User: How does a small protein grip a helical surface crowded with arginines, whose side chains are long, flexible and positively charged? The target is a type II RES/Xre toxin-antitoxin system antitoxin from Thermithiobacillus, and the binder is a 64-residue minibinder.

Target sequence: MLDTRRIADVLGGPRVLGREIERTTEAIELVRDGLPTRVLDVIMARLDLSRDEVSAVAGIPLRTLARRQREEKLKPEESNRIYRLAQITAFAEDVFGDLDKAHHWLRKPNRALGGQVPLDLLDTDLGTAEIRNVLGRIAHGVHS

Starting binder: MTNEELDEFFDQIEEIKKILTKEYGISDEVFSDLADQVDEAYPADTPVEIVEEKLREYIERYLQ

This is the structural model for those sequences.
């Protein structure tokens, strides 16, 4: 399945996260403790997202997100949402084998998703699961 | 909302935070939790003066 180390790299690696994350249990501990707020800058830069766009994708009110950037750590629920975004990002990058293609796919309206933009579906568990399904079908050569 | 408008709002909120945490004897963490609740309850363009009023209300309720 998807390697936890790939997800950790999307989040900025050990320099940003403050430790090596190689196993799922380590990722769980980190999310429960709260991701460092620097992860927001990293993910915004990687996906070319504005603060408004991260706010919408993660379902975190804009003023709350901005307050966190003045603090040290995201809260656990916020961290879970950002980790989820990183998981989907890493998966898309792996599926397409090309960062630009993966990031373009995530931002472009998608027929398999009823014309919706994949990033816009990450605010719910159901939307996230559907994106995983579509990416899985692409990875295994099933036309979608 | 522009990044500049948001930064100006939070410059004012930081000063309000110092006043309220000292006045009520609450931690930065408690303040942050209550501010989150205000963010969820009121529109993103709520003026800072109203946000301060609501923060006081939420703090006083918390301390009951």
């Amino acid at each position: 399945m998807l390697d936890t180390r790939r997800i950790a790299d999307v989040l900025g690696g050990p320099r940003v996260l403050g430790r090596e994350i190689e196993r799922t249990t380590e990722a769980i501990e980190l999310v429960r403790d709260g991701l460092p707020t620097r992860v927001l800058d990293v993910i915004m830069a990687r996906l070319d997202l504005s603060r408004d766009e991260v706010s919408a994708v993660a379902g975190i009110p804009l003023r709350t997100l901005a307050r966190r950037q003045r603090e040290e750590k995201l809260k656990p629920e916020e961290s879970n949402r950002i980790y989820r975004l990183a998981q989907i990002t890493a998966f898309a990058e792996d599926v397409f084998g090309d960062l630009d293609k993966a990031h373009h796919w995530l931002r472009k309206p998608n027929r398999a998703l009823g014309g919706q933009v994949p990033l816009d579906l990450l605010d719910t568990d159901l939307g996230t699961a559907e994106i995983r399904n579509v990416l899985g079908r692409i990875a295994h050569g099933v036309h979608s | 909302m522009t990044n500049e408008e948001l930064d100006e709002f939070f410059d004012q909120i930081e000063e309000i935070k110092k006043i309220l945490t000292k006045e009520y004897g609450i931690s930065d963490e408690v303040f942050s939790d209550l501010a989150d609740q205000v963010d969820e309850a009121y529109p993103a363009d709520t003026p800072v003066e109203i946000v301060e009023e609501k923060l006081r209300e939420y703090i006083e309720r918390y301390l009951q």

Advisor: Arginine offers a charged tip for salt bridges and hydrogen bonds, and a hydrocarbon stem for packing. All structures and binding outcomes here are computed, and none is measured.

The binder's first helix starts out against the target's Arg51, Leu62, Arg63, Ala66, Arg67 and Arg70. Its second helix meets Arg63, Thr64, Arg67, Arg68, Glu71 and Lys75, and the following loop offers backbone hydrogen bonds to Arg63. Each variant is built on and compared with the best design so far, called the reference.

User: What does L6E/D11E/D45G do?

Advisor: It is predicted to impair binding. In the first helix, Leu6 packs against the target's Leu62 and Ala66, whereas Glu6 only grazes Ala66, and Glu11 loses Asp11's salt bridge to Arg70. Gly45 gives up a faint loop contact. A charge plausibly suits the nonpolar patch poorly, though the edits are not separated.

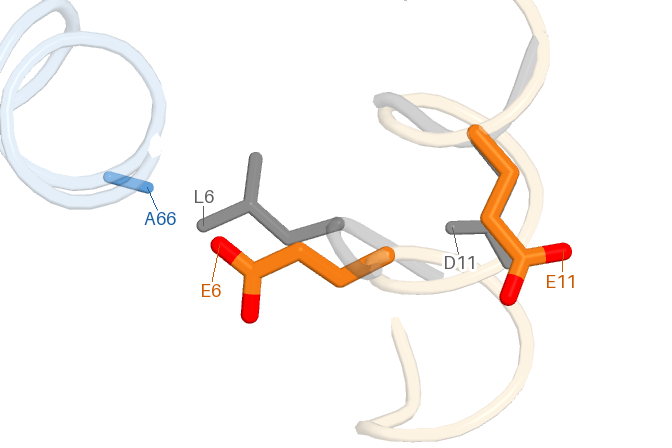
L6E and D11E near target Ala66, with the old binder laid onto the new pose; old side chains are gray, new ones orange and target residues blue. These views use one predicted model apiece and draw its polar contacts as dashes; the discussion ignores those that don't recur across predictions.

User: And N3D/E40Q?

Advisor: This pair is predicted to improve binding and becomes the reference. Asn3's hydrogen bond to the target's Arg51 turns into a salt bridge from Asp3, while position 40 still just brushes Pro61. The new charge pair is the likelier cause.

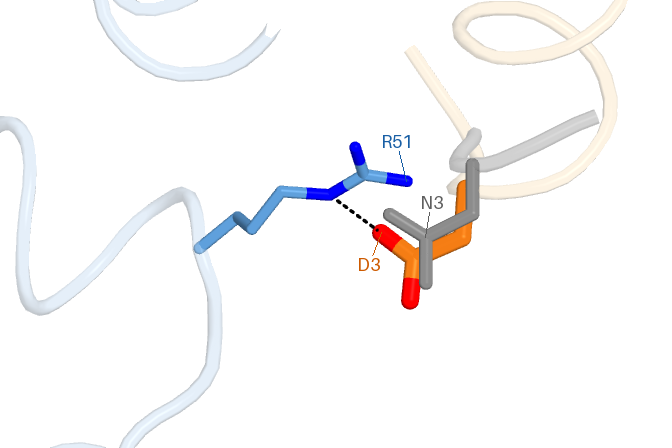
N3D beside target Arg51.

User: How does F10W/P43I fare?

Advisor: It is predicted to destabilize the complex severely, and no reliable pose emerges. Phe10 lies among the target's Arg63, Ala66, Arg67 and Arg70, where tryptophan may be too bulky. Replacing Pro43 could also reshape the loop beside Arg63.

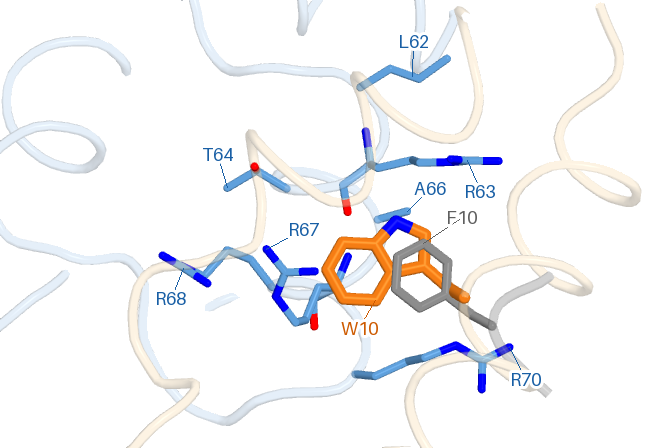
F10W laid onto the earlier pose, among target residues including Arg63, Ala66, Arg67 and Arg70.

User: What about D3L/L6A/S32E?

Advisor: Binding is predicted to be greatly impaired, with the pose left uncertain. Leu3 cannot form a salt bridge with the target's Arg51, and Ala6 offers less packing surface. In the second helix, Glu32 replaces a serine hydrogen-bonded to Arg68 and Glu71. Any of these could matter.

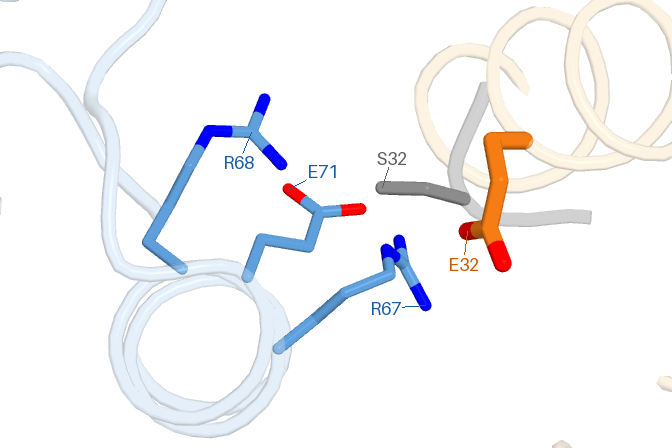
S32E with target Arg67, Arg68 and Glu71.

User: What happens with A44Y/V51D?

Advisor: The prediction is a less stable complex. Tyr44 loses Ala44's backbone hydrogen bond to the target's Arg63, and the binder's Thr46 loses its own. Asp51, in the third helix, hardly reaches that arginine. Asp39 gains a salt bridge to it, apparently without making up the loss.

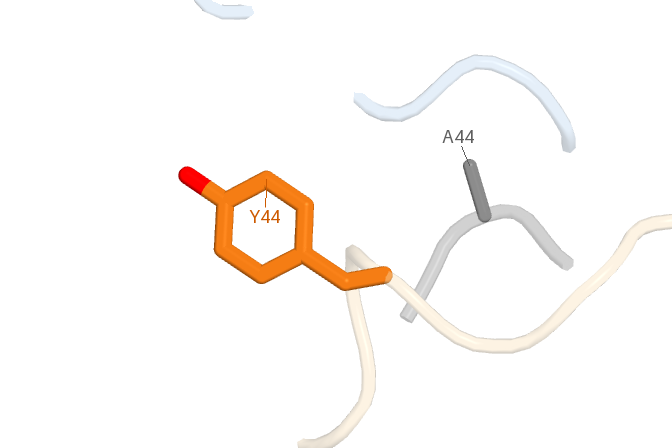
A44Y, with the old binder laid onto the new pose and no target residue close enough to draw.

User: And D7E/D45N/V51I?

Advisor: These edits are predicted to impair binding. Asp7 links the target's Arg51 and Arg70, whereas the longer Glu7 pairs only with Arg70. Ile51 gains packing on Arg63 as Phe10 loses it, and Asn45 stays marginal. Losing the Arg51 bridge may contribute.

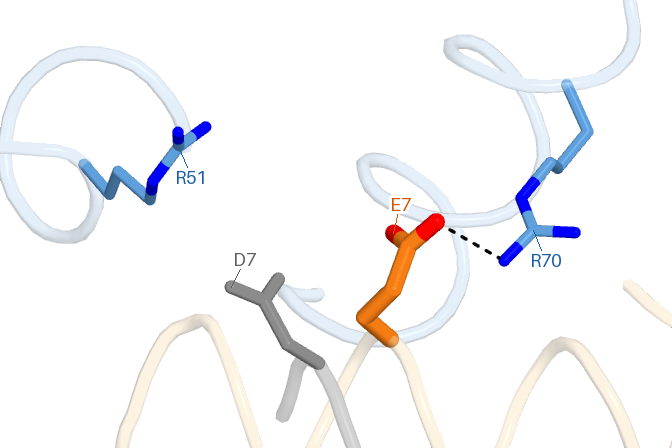
D7E with target Arg51 and Arg70.

User: What does A44V do alone?

Advisor: Predicted binding is essentially unchanged, so the reference stays. Val44 keeps the backbone hydrogen bond to the target's Arg63 and adds packing against Leu62 and Arg63. A small branched side chain fits this loop without evident gain.

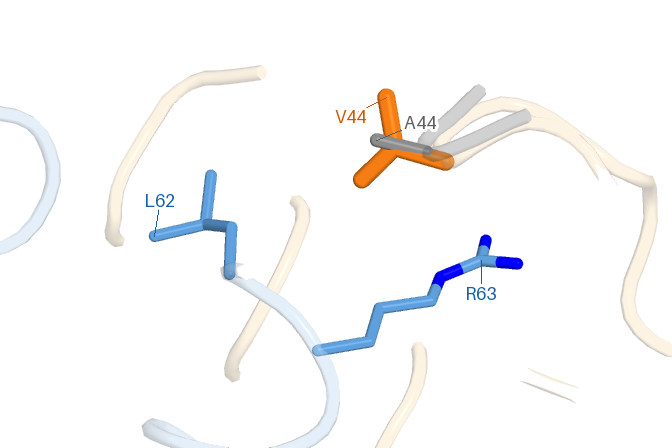
A44V beside target Leu62 and Arg63.

User: How about S32E/A35G/D39H?

Advisor: The complex is predicted to be strongly destabilized, and its geometry is unreliable. Asp39 hydrogen-bonds to the target's Thr64 and pairs with Arg67, using a charge that histidine lacks. Gly35 removes a methyl group resting on Arg67 and may loosen the helix, while Glu32 displaces the hydrogen-bonding serine.

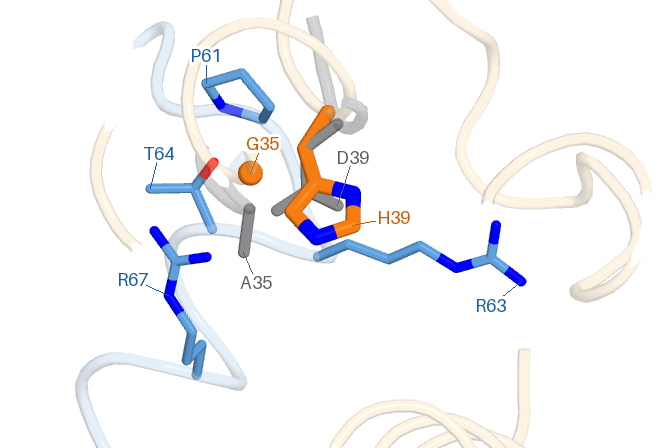
D39H and A35G with target Pro61, Arg63, Thr64 and Arg67.

User: And S32N/D45E?

Advisor: They are predicted to impair binding sharply. Asn32 keeps the hydrogen bond to the target's Glu71 but loses Arg68, and Glu45 remains peripheral. Elsewhere, Asp7 lets go of Arg51 and Ala35 of Arg67, suggesting a shift involving both helices.

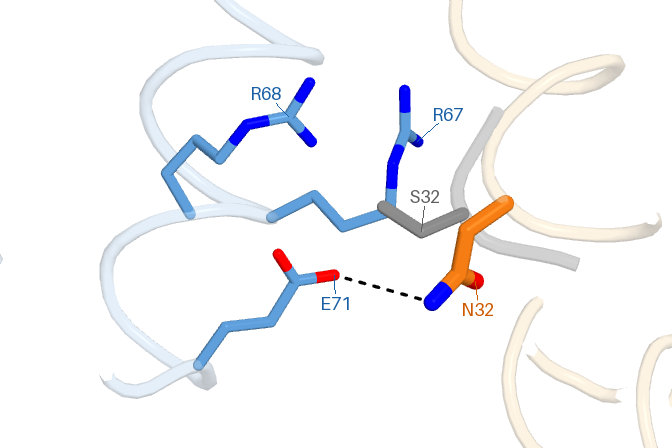
S32N with target Arg67, Arg68 and Glu71.

User: What does F9M do?

Advisor: This single edit is predicted to improve binding and is carried forward. Like Phe9, Met9 packs against the target's Arg63 from the first helix. That arginine gains a salt bridge from Asp39 and backbone hydrogen bonds from Tyr42 and Pro43, while losing Thr46's. Flexible methionine may let it settle more deeply against the loop.

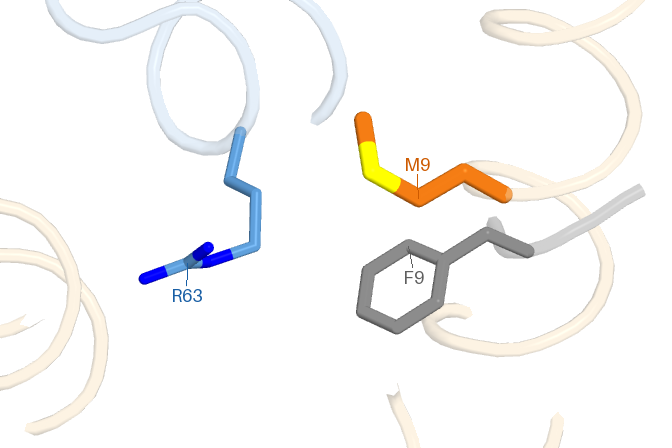
F9M beside target Arg63.

User: What about D3E/S32E?

Advisor: A large destabilization is predicted. Glu3 forms a salt bridge with the target's Arg51, which Asp3 only skims in the present reference. Glu32 pairs with Arg67, but gives up serine's hydrogen bonds to Arg68 and Glu71 and brings its charge close to Glu71. That repulsion may outweigh the new bridges.

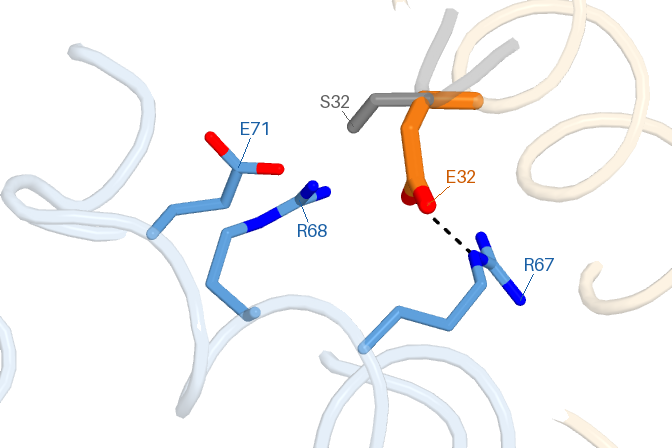
S32E with target Arg67, Arg68 and Glu71.

User: How does D7F/M9F/Q40E compare?

Advisor: It is predicted to impair binding heavily. Phe7 makes no lasting contact where Asp7 pairs with the target's Arg51. With Phe9 back, Arg63 loses its bonds to Asp39 and Tyr42, partly undoing the rearrangement seen with methionine. Glu40 stays at the fringe, near Pro61.

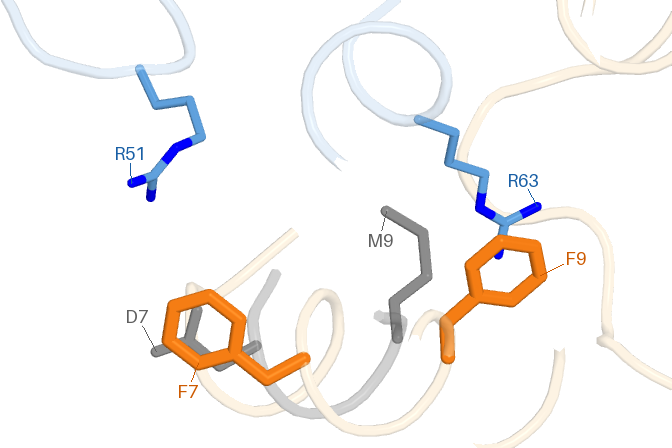
M9F and D7F with target Arg51 and Arg63.

User: And F10K/A35I/D36E?

Advisor: The complex is predicted to be far less stable. Lys10 trades packing on the target's Ala66 and Arg70 for Arg67, placing a positive charge among arginines. Glu36 keeps Asp36's bridge to Arg68 and reaches Lys75, but drops Arg67. Ile35 still packs on Arg67. Each edit's share is unresolved.

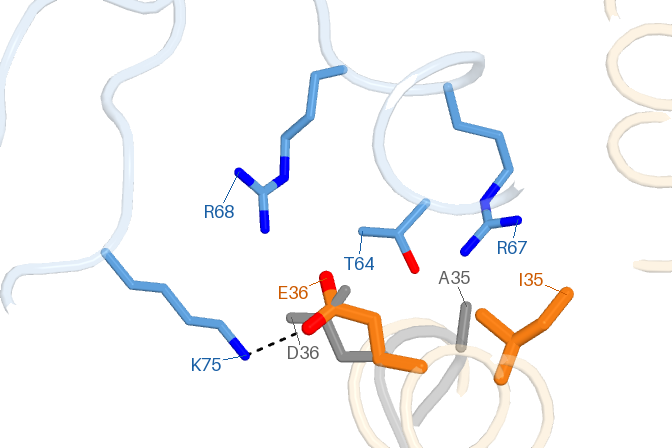
D36E and A35I with target Thr64, Arg67, Arg68 and Lys75.

User: What happens with D3M/D33S/D39Q?

Advisor: Predicted binding is badly impaired, and no dependable pose is found. The edits remove acids facing the target's Arg51, Lys75 and the Arg63–Arg67 pair, respectively. Asp39 looks the costliest, since glutamine can hydrogen-bond but cannot replace its salt bridges.

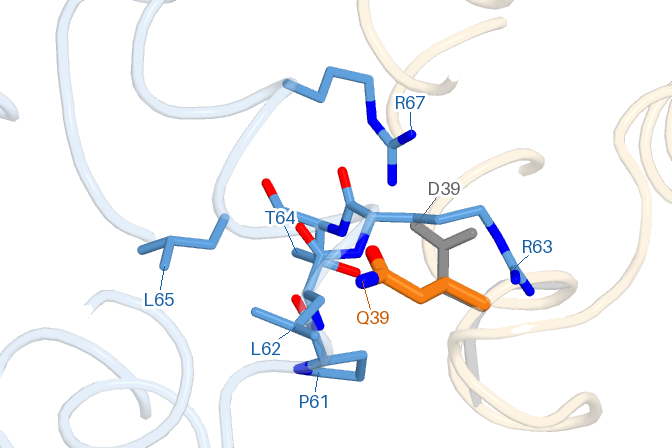
D39Q laid onto the earlier pose, near target residues including Arg63, Thr64 and Arg67.

User: And D3E/S32D/A35I?

Advisor: This combination is predicted to destabilize the complex. Glu3 pairs with the target's Arg51, but Asp7 switches from that residue to Arg70. Asp32 loses both of serine's hydrogen bonds, while Ile35 keeps the Arg67 packing. Another salt bridge, Asp33's to Lys75, also disappears, so the second helix seems less well attached.

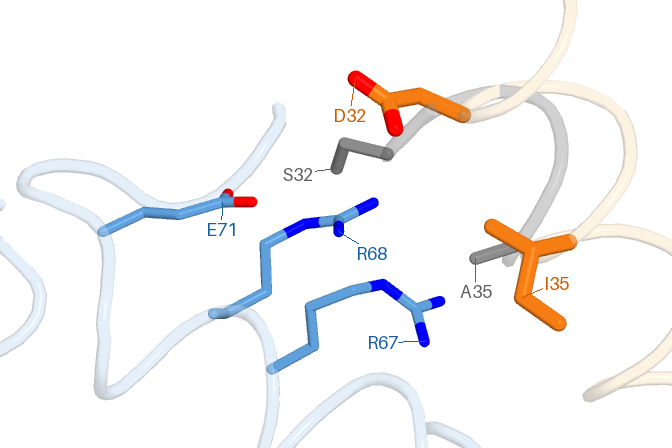
S32D and A35I with target Arg67, Arg68 and Glu71.

User: What about M1E/E14F/A35L?

Advisor: Binding is predicted to be severely impaired, with no trustworthy pose. Glu1 puts an acid near the target's Asp52, Phe14 removes one near Arg70, and Leu35 may crowd Arg67. Met1 and Glu14 make only faint contacts, so these explanations are tentative.

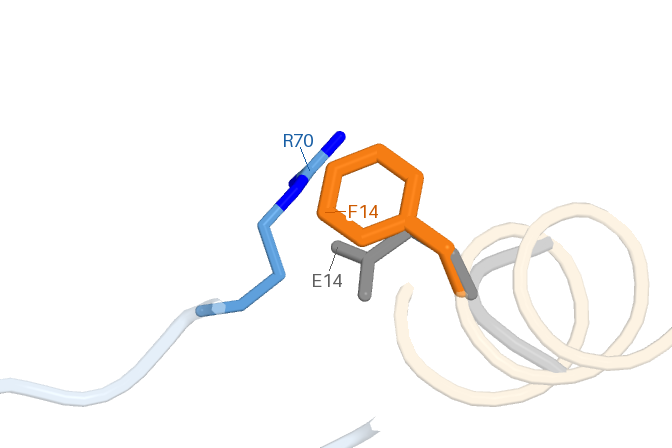
E14F laid onto the earlier pose, near target Arg70.

User: How does F10T/F31W/V51I fare?

Advisor: It is predicted to stabilize the complex and becomes the reference. The smaller Thr10 keeps packing on the target's Arg70 but leaves Ala66, which Leu6 now touches. Ile51 packs against Arg63, which valine scarcely reaches. Trp31 has no steady target contact, so any effect is probably indirect. No single edit earns the credit, and V51I also appears in an earlier variant that fares worse.

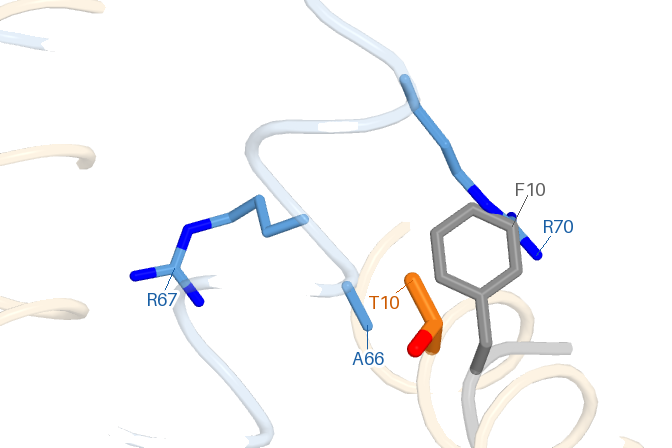
F10T with target Ala66, Arg67 and Arg70.

User: And T10V?

Advisor: It leaves predicted binding about the same, and threonine stays. Val10 adds packing on the target's Ala66 and Arg67, but Met9 loses Arg63 and Glu14 loses a salt bridge to Arg70. These changes may cancel, and threonine's hydroxyl appears dispensable.

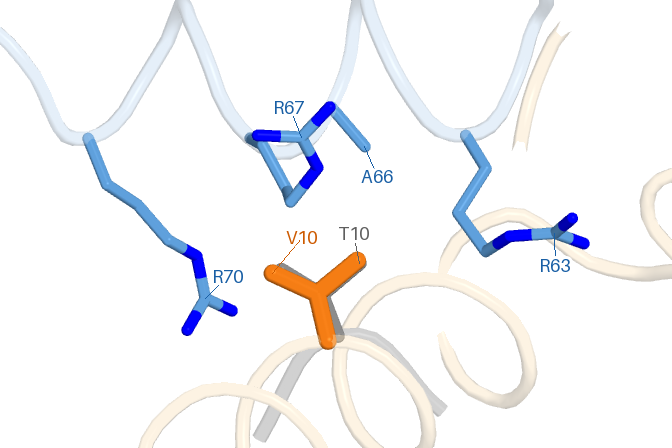
T10V with target Arg63, Ala66, Arg67 and Arg70.

User: What does M9W/D33Q/D45H do?

Advisor: It is predicted to destabilize the complex greatly. Trp9 still packs on the target's Arg63, while Gln33 and His45 lose faint contacts. The salt bridges from Glu14 to Arg70 and from Asp36 to Lys75 vanish. The bulky ring may shift the binder, and removing acids may weaken its attraction to this positive surface.

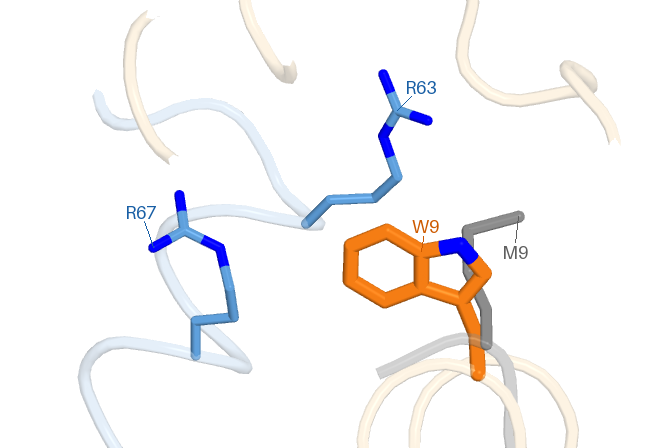
M9W with target Arg63 and Arg67.

User: Which design is best overall?

Advisor: The one carrying N3D/F9M/F10T/F31W/E40Q/V51I. It is predicted to bind far better than the starting design, with a confidently modelled interface.

Final binder: MTDEELDEMTDQIEEIKKILTKEYGISDEVWSDLADQVDQAYPADTPVEIIEEKLREYIERYLQ

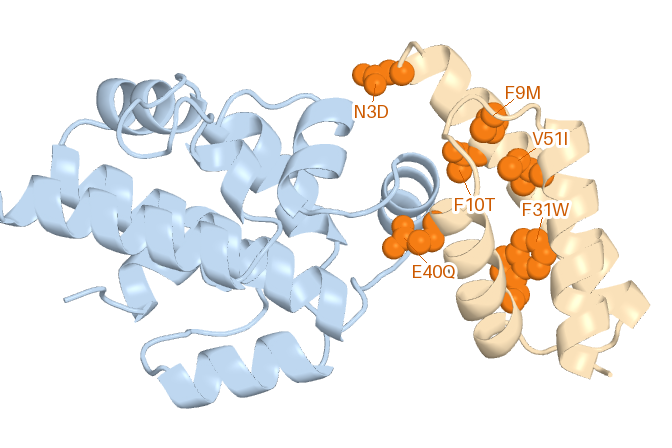
The final complex, with the target pale blue, the binder pale orange and side chains that differ from the start as orange spheres.

User: What does this target want from a binder?

Advisor: The predictions favor well-placed acids. In the binder's first helix, Asp3 and Asp7 pair with the target's Arg51, while Asp11 and Glu14 pair with Arg70. In the second, Asp36 engages Arg67, Arg68 and Lys75, and Asp39 links Arg63, Thor64 and Arg67.

Between these charges, they favor moderate-sized packing groups: Leu6 against the target's Leu62 and Ala66, and threonine or valine at position 10 against Arg70. The target's Arg63 is cradled by the binder's Met9, Ile51 and the backbone of residues 42 to 44, with alanine or valine acceptable at 44. Methionine over phenylalanine at position 9 is the only gain traced to a single edit.

The predictions disfavor tryptophan at 9 or 10, lysine at 10, an acid at 6, and losing the acid at 7 or 39. Every variant replacing Ser32 or Ala35 also fares worse, which argues for keeping both small and uncharged. These cautions come from combined edits, so they are less certain position by position. Even on this arginine-rich surface, an added acid needs a suitable partner and distance from the target's own acids, such as Glu71.